Side-chain replacements in a minibinder against an Azospirillaceae Hpt domain

The target is an Hpt domain-containing protein from Azospirillaceae.

Target sequence: MTAHPETENWQLEDTPVLDRGVLTAHMNDLGVDLVRQIAEKYLEDAPSSVAAVQAALEAQDLPLLQRLIHRLGGGAQTVGLAALSAQAKKAEHALRQGQSEEGLREATRLLARVNSDLKALEEFRAGLKG

Starting binder sequence: SRERKVRILRRVLARFLKLIPADEDLEGIIRVAAKFMAKADTEPLAEITLEGVEDFPEEYREEFLRLVAEVEAEEQ

Structure prediction before any mutation:
């Protein structure tokens, strides 16, 4: 089915900016208040994390860039920022495989979207009660 | 009861989250928290926290257990 010729170009990623299912599952397990605090901590940390990624990218310090992207992406996955997490994983994978040009390109794409994605999480957090 | 254990664990984790540094792995903390809640059905709180503390960086283990004791005292 999925391999048939007239659909071979259908490889678009339909990853949402914010995966509310992730957040809902966490709230069921941990309570809304703790999940809100986790999102607050990610959002508080994010400006310095983003600045560090940008500095590592500008310095082309690839090992540092890889570590910073891994951390940013892991946090994004945790708080339901699915698109940011996917972009971070693409960049991290390329860097880990020694594909420096691709890794730098994907890290640039990561930085280009990050502020918009963080706004989506901030708006979701602001609507939480608890 | 499960409800008491969950209430204590949530309070401990909330305080612990405020103490850890900005560069701590949030994914790891959520994973540990999920393990705690899964064990709350079947294990005493003391066993959950003593086993679970090994999943945190060594420098925070004593502080985590101190928070457990504090929250337990407040729940009395």
């Amino acid at each position: 089915m999925t391999a048939h010729p007239e659909t071979e170009n259908w490889q678009l990623e339909d990853t949402p900016v914010l995966d509310r299912g992730v957040l809902t599952a966490h709230m069921n397990d941990l309570g809304v208040d703790l999940v809100r605090q986790i999102a607050e901590k990610y959002l508080e940390d994010a400006p310095s994390s983003v600045a560090a990624v940008q500095a590592a990218l500008e310095a082309q310090d690839l090992p540092l860039l890889q570590r910073l992207i891994h951390r940013l992406g892991g946090g994004a996955q945790t708080v339901g920022l699915a698109a940011l997490s996917a972009q971070a994983k693409k960049a991290e994978h390329a860097l880990r495989q020694g594909q420096s040009e691709e890794g730098l390109r994907e890290a640039t794409r990561l930085l280009a979207r990050v502020n918009s994605d963080l706004k989506a999480l901030e708006e979701f957090r602001a609507g939480l009660k608890g | 009861s499960r409800e008491r254990k969950v209430r204590i664990l949530r309070r401990v984790l909330a305080r612990f989250l405020k103490l850890i540094p900005a560069d701590e792995d949030l994914e790891g903390i959520i994973r540990v928290a999920a393990k705690f809640m899964a064990k709350a059905d079947t294990e005493p709180l003391a066993e959950i926290t003593l086993e679970g503390v090994e999943d945190f960086p060594e420098e925070y283990r004593e502080e985590f257990l101190r928070l457990v004791a504090e929250v337990e005292a407040e729940e009395q």

All structures and outcomes described here are model predictions, and none has been tested by experiment.

Following A14F and L26Q in step 1, the binder is predicted to bind far more weakly than the starting design, which remains the reference. A14, in the binder's first helix, only grazes target L34 and Q37, while L26, in its second helix, rests against target K41 and Y42. The variant has no reliable modelled pose. A phenyl ring may crowd the first site, or a polar amide may be a poor substitute for leucine at the second, but the two effects cannot be separated.

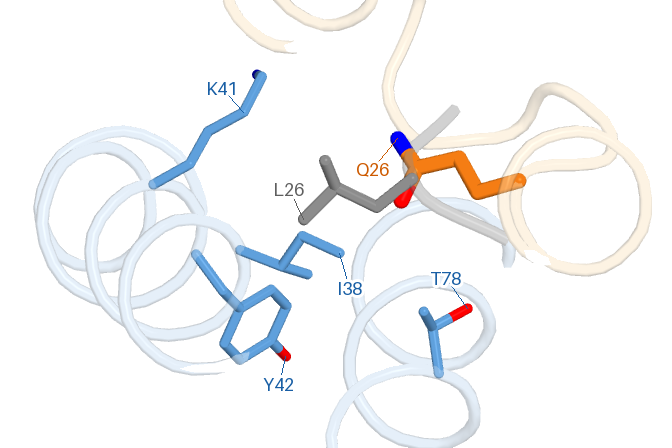
L26Q near target I38, K41, Y42 and T78, with the old side chain in gray, the new one in orange and target residues in blue. Throughout, dashed lines are the polar contacts of just the one model drawn; the text counts only contacts that most of the models share.

If the binder is given L17V and A34K in step 2, it is predicted to bind the target better. In the first helix, L17 contacts target I38, and the shorter valine sits against Q37 and K41 as well. In the second helix, A34 hardly reaches target L30, whereas lysine lies along target H26, D29 and L30, hydrogen bonding to H26 and forming a salt bridge with D29. Its long stem and charged tip seem well matched to this partly nonpolar, partly acidic patch. Either replacement could be responsible, and both enter the reference.

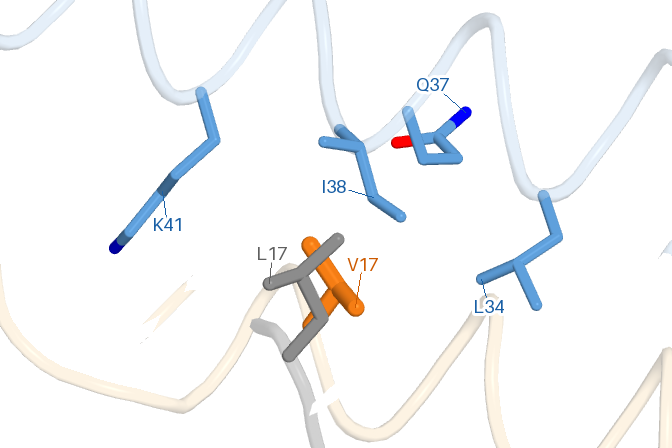
L17V with target L34, Q37, I38 and K41.

Looking at V17D in step 3, the predicted binding verdict is strongly unfavorable. Aspartate keeps the contact with target K41 but gives up Q37 and I38. The pose shifts, and binder R10 loses its hold on target L30 and G31. Although a nearby lysine might seem to invite an acid, the likely need here is nonpolar surface against target I38. Valine stays.

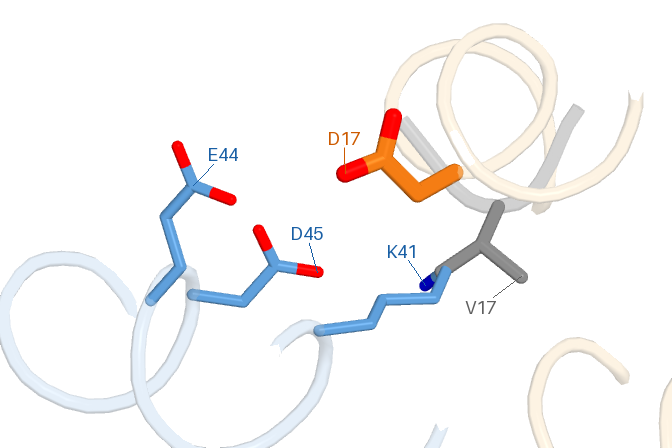
V17D with target K41, E44 and D45, the old binder being superimposed on the new pose.

When E27Q is introduced into the reference in step 4, predicted binding holds steady. E27, in the binder's second helix, skims target G74, Q77 and T78. Glutamine settles against G74 and makes a backbone hydrogen bond with T78, while binder R10 slips off target G31. The negative charge appears dispensable, but removing it brings no clear benefit, so the reference keeps E27.

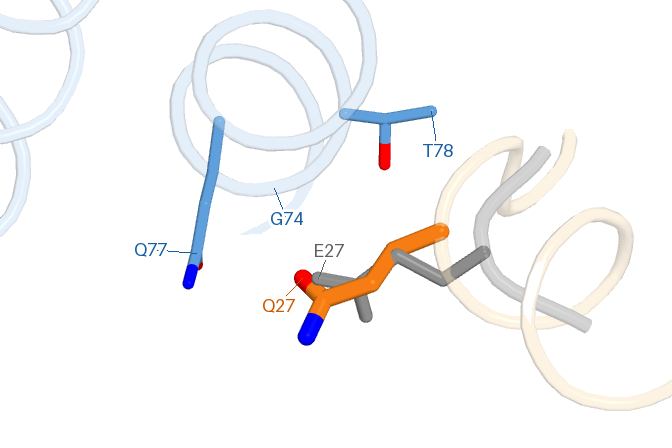
E27Q with target G74, Q77 and T78.

Following E24K in step 5, the binder is expected to bind about as strongly as before. E24 lies in the loop between the binder's first two helices and only brushes target R71, and lysine finds no lasting partner. Tolerance of a charge reversal suggests that this side chain contributes little to the interface. The reference is unchanged.

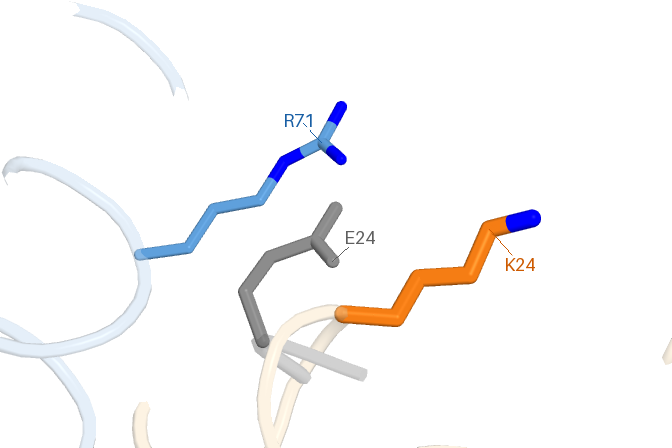
E24K with target R71.

If the binder is given K18E and E27R in step 6, it is predicted to bind worse. K18, in the first helix, leans on target Q37, and glutamate hydrogen bonds to it instead. Arginine at binder position 27 makes firmer contact with target G74 than glutamate does. However, binder V17 loses target I38 and binder K34 loses target L30. These nonpolar contacts may be worth more than the new ones, though the loss cannot be assigned to one replacement. Neither is kept.

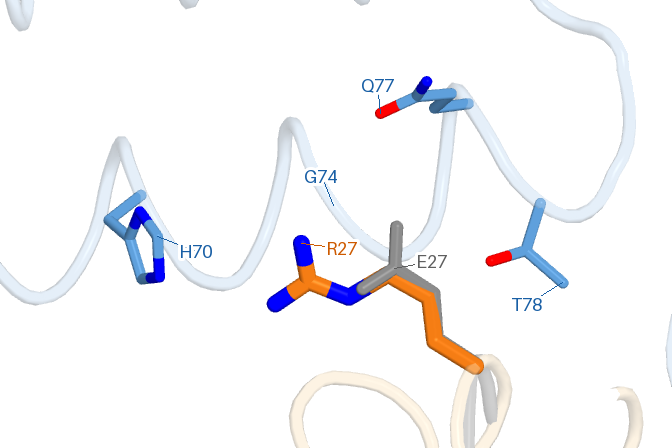
E27R with target H70, G74, Q77 and T78.

Looking at E27I in step 7, the computed verdict is unfavorable. Isoleucine also meets target G74, and again the V17 contact with target I38 and the K34 contact with target L30 disappear, along with that between binder R10 and target G31. A branched side chain here may seat the binder slightly differently, at a cost elsewhere. Reaching target G74 is evidently not enough, and E27 stays.

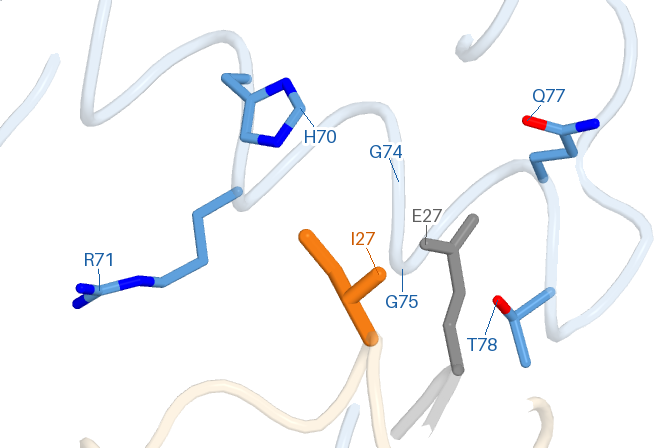
E27I with target H70, R71, G74, G75, Q77 and T78.

When L26W and K34Y are introduced in step 8, predicted binding stays about level. Binder L26 lies against target I38, K41 and Y42, and tryptophan retains only I38 and K41. Tyrosine covers target H26, D29 and L30 as lysine does, exchanging the salt bridge with D29 for a hydrogen bond. Both aromatics are accommodated in this pairing, although a gain from one could mask a loss from the other. The reference keeps L26 and K34.

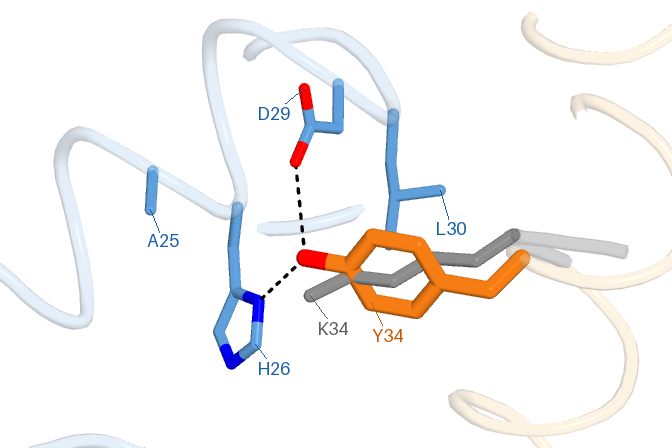
K34Y with target A25, H26, D29 and L30.

Following R10Y in step 9, the binder is predicted to bind more weakly. R10, in the first helix, hydrogen bonds to the backbone of target L30 and lies against L30 and G31. Tyrosine preserves that bond and trades G31 for target L34. Nearby, binder K34 loses its hydrogen bond to target H26, and binder M37 leaves target L30. Flexible, positively charged arginine probably suits the exposed backbone at this helix end better than a rigid ring, and it is retained.

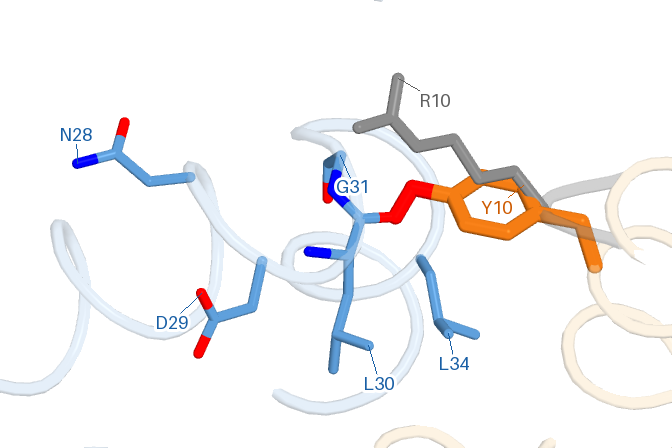
R10Y with target N28, D29, L30, G31 and L34.

If the binder is given E24R and L26F in step 10, it is expected to bind worse. Arginine in the loop makes no persistent contact. Phenylalanine keeps all of leucine's partners and adds target T78, but binder R10 loses target G31 and binder M37 loses target L30. Given the earlier tolerance of lysine at binder position 24, the ring is the more plausible cause, though it is not tested alone. The pair is dropped.

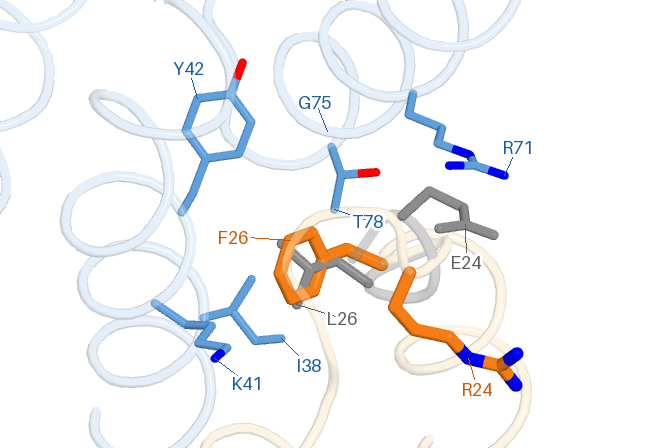
L26F and E24R with target I38, K41, Y42, R71, G75 and T78.

Looking at A33Q in step 11, the predicted verdict is strongly unfavorable. A33, in the binder's second helix, sits directly against target L30, and with glutamine there is no dependable pose. Since this is the only change, the likely reading is that the site fits a methyl group and has little room for a longer, polar side chain. Alanine stays.

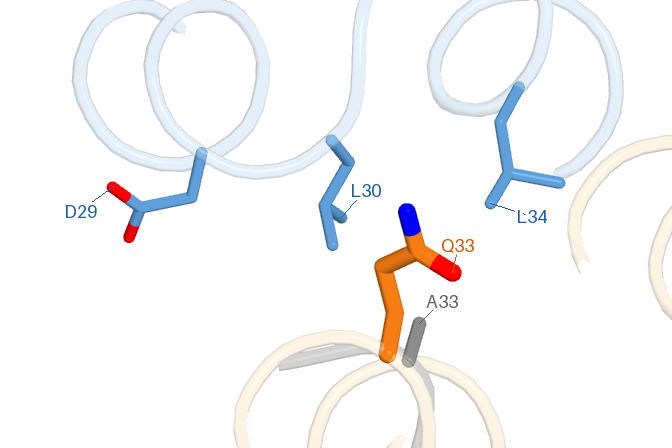
A33Q with target D29, L30 and L34.

When R10Y and I30L are introduced in step 12, predicted binding declines sharply. Besides the R10 contacts already described, the reference has I30, in its second helix, nestled among target H26, I38 and T78. The variant cannot be placed with confidence. R10Y alone is less damaging, so leucine's different branching probably adds to the harm, at least in this combination. Both are discarded.

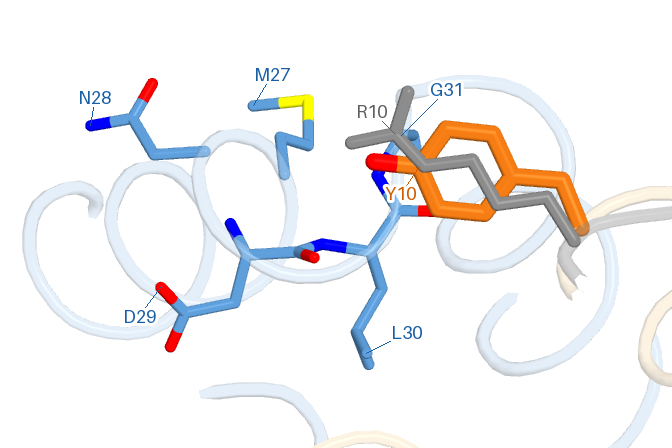
R10Y with target M27, N28, D29, L30 and G31, the variant being superimposed on the earlier design's pose.

Following E24R and E27R in step 13, the binder is expected to bind much as before. Binder R24 only brushes target R71, as glutamate does, while binder R27 touches target G74 and hydrogen bonds to H70. The reference is unchanged. Both arginines being tolerated here, suspicion falls more heavily on K18E in step 6 and L26F in step 10.

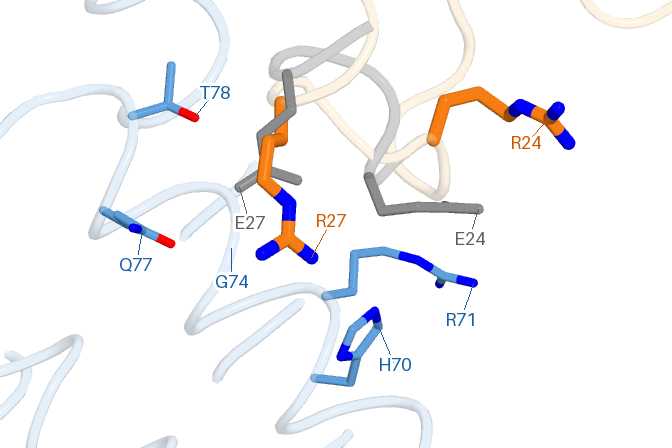
E27R and E24R with target H70, R71, G74, Q77 and T78.

If the binder is given V17Y and M37H in step 14, it is predicted to bind far worse. V17 fits against target Q37, I38 and K41, and M37, in the binder's second helix, covers target L30. No credible pose emerges for the variant. Tyrosine may be too large for the valine site, and histidine may be too polar and rigid to stand in for methionine. Either could explain the result, and neither is adopted.

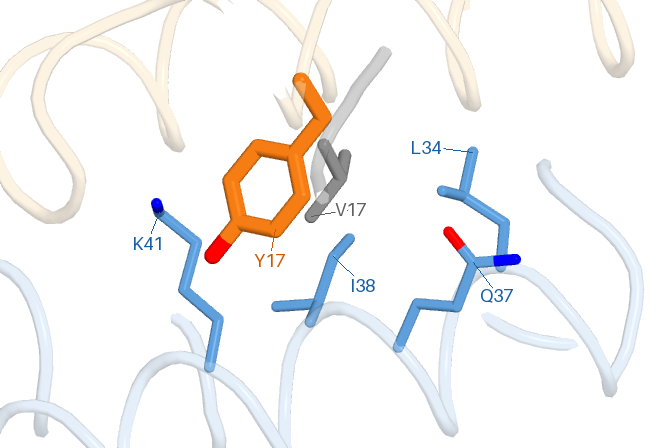
V17Y with target L34, Q37, I38 and K41.

Looking at A14T and E24I in step 15, the predicted verdict is favorable. In the reference, binder A14 touches target L34. Threonine extends this contact to target D33 and hydrogen bonds to the L34 backbone, while isoleucine in the loop has no stable partner. Binder V17 and K18 also gain backbone hydrogen bonds with target K41, and binder A22 reaches target E44. The contacts point to threonine, which adds a hydroxyl with little bulk, but its effect is not isolated. Both replacements join the reference.

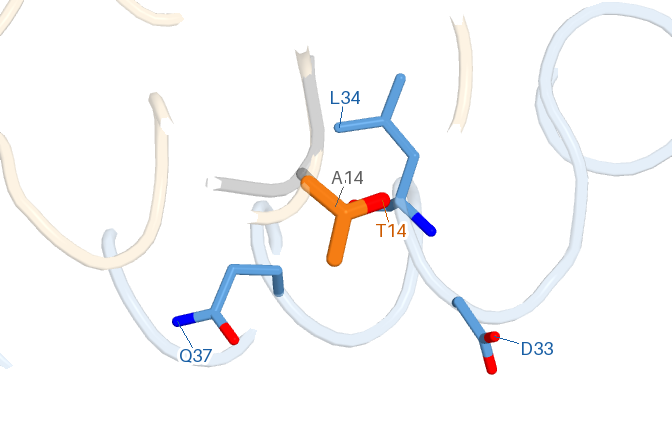
A14T with target D33, L34 and Q37.

When I30V is introduced in step 16, predicted binding improves, and this variant becomes the reference. Valine keeps isoleucine's contacts with target I38 and T78 and gives up H26. Losing a contact does not itself explain the gain. One possibility is that removing a carbon, while preserving the branch next to the backbone, lets the second helix sit more comfortably.

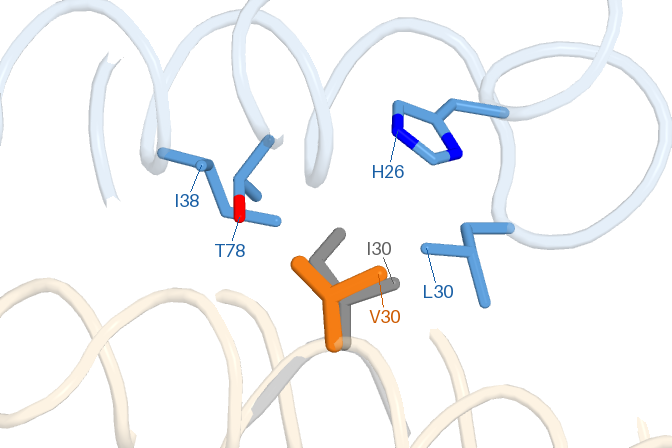
I30V with target H26, L30, I38 and T78.

The best design overall carries A14T, L17V, E24I, I30V and A34K. It is predicted to bind far better than the starting design, with a confidently modelled interface.

Final binder sequence: SRERKVRILRRVLTRFVKLIPADIDLEGIVRVAKKFMAKADTEPLAEITLEGVEDFPEEYREEFLRLVAEVEAEEQ

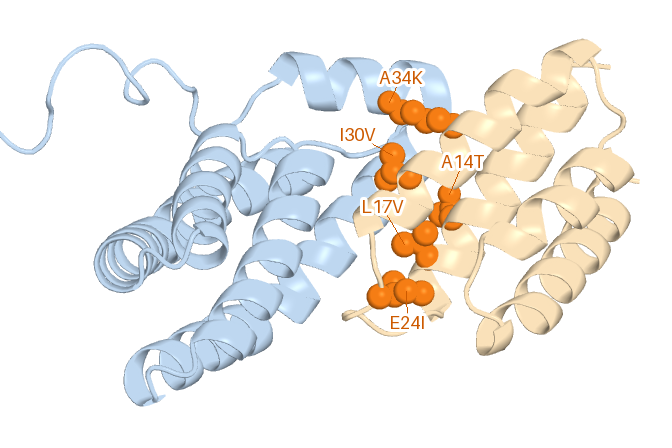
The whole final complex, with the target in pale blue, the binder in pale orange and side chains that differ from the start as orange spheres.

The predictions favor a binder that covers target L30, L34 and I38 with small or medium nonpolar side chains. That means leucine at binder positions 13 and 26, valine at 17 and 30, alanine at 33 and methionine at 37. Around this core, they favor arginine at binder position 10 for the backbone of target N28 and L30, threonine at 14 for target D33 and L34, and a long side chain with a polar tip at 34, such as lysine, for target H26 and D29. The binder's loop adds backbone hydrogen bonds from I20 to target K41 and from D23 to target R71.

Binder position 24 appears permissive, and position 27 accepts long polar residues with no predicted gain. The clearest things to avoid in the binder are aspartate at 17, glutamine at 33, tyrosine at 10 and isoleucine at 27. Aromatics at 14 and 17, glutamate at 18, glutamine or phenylalanine at 26, leucine at 30 and histidine at 37 are also suspect, though each is seen only in a pair. Throughout, the predictions favor preserving the close fit around target L30 and I38 over adding contacts with larger side chains.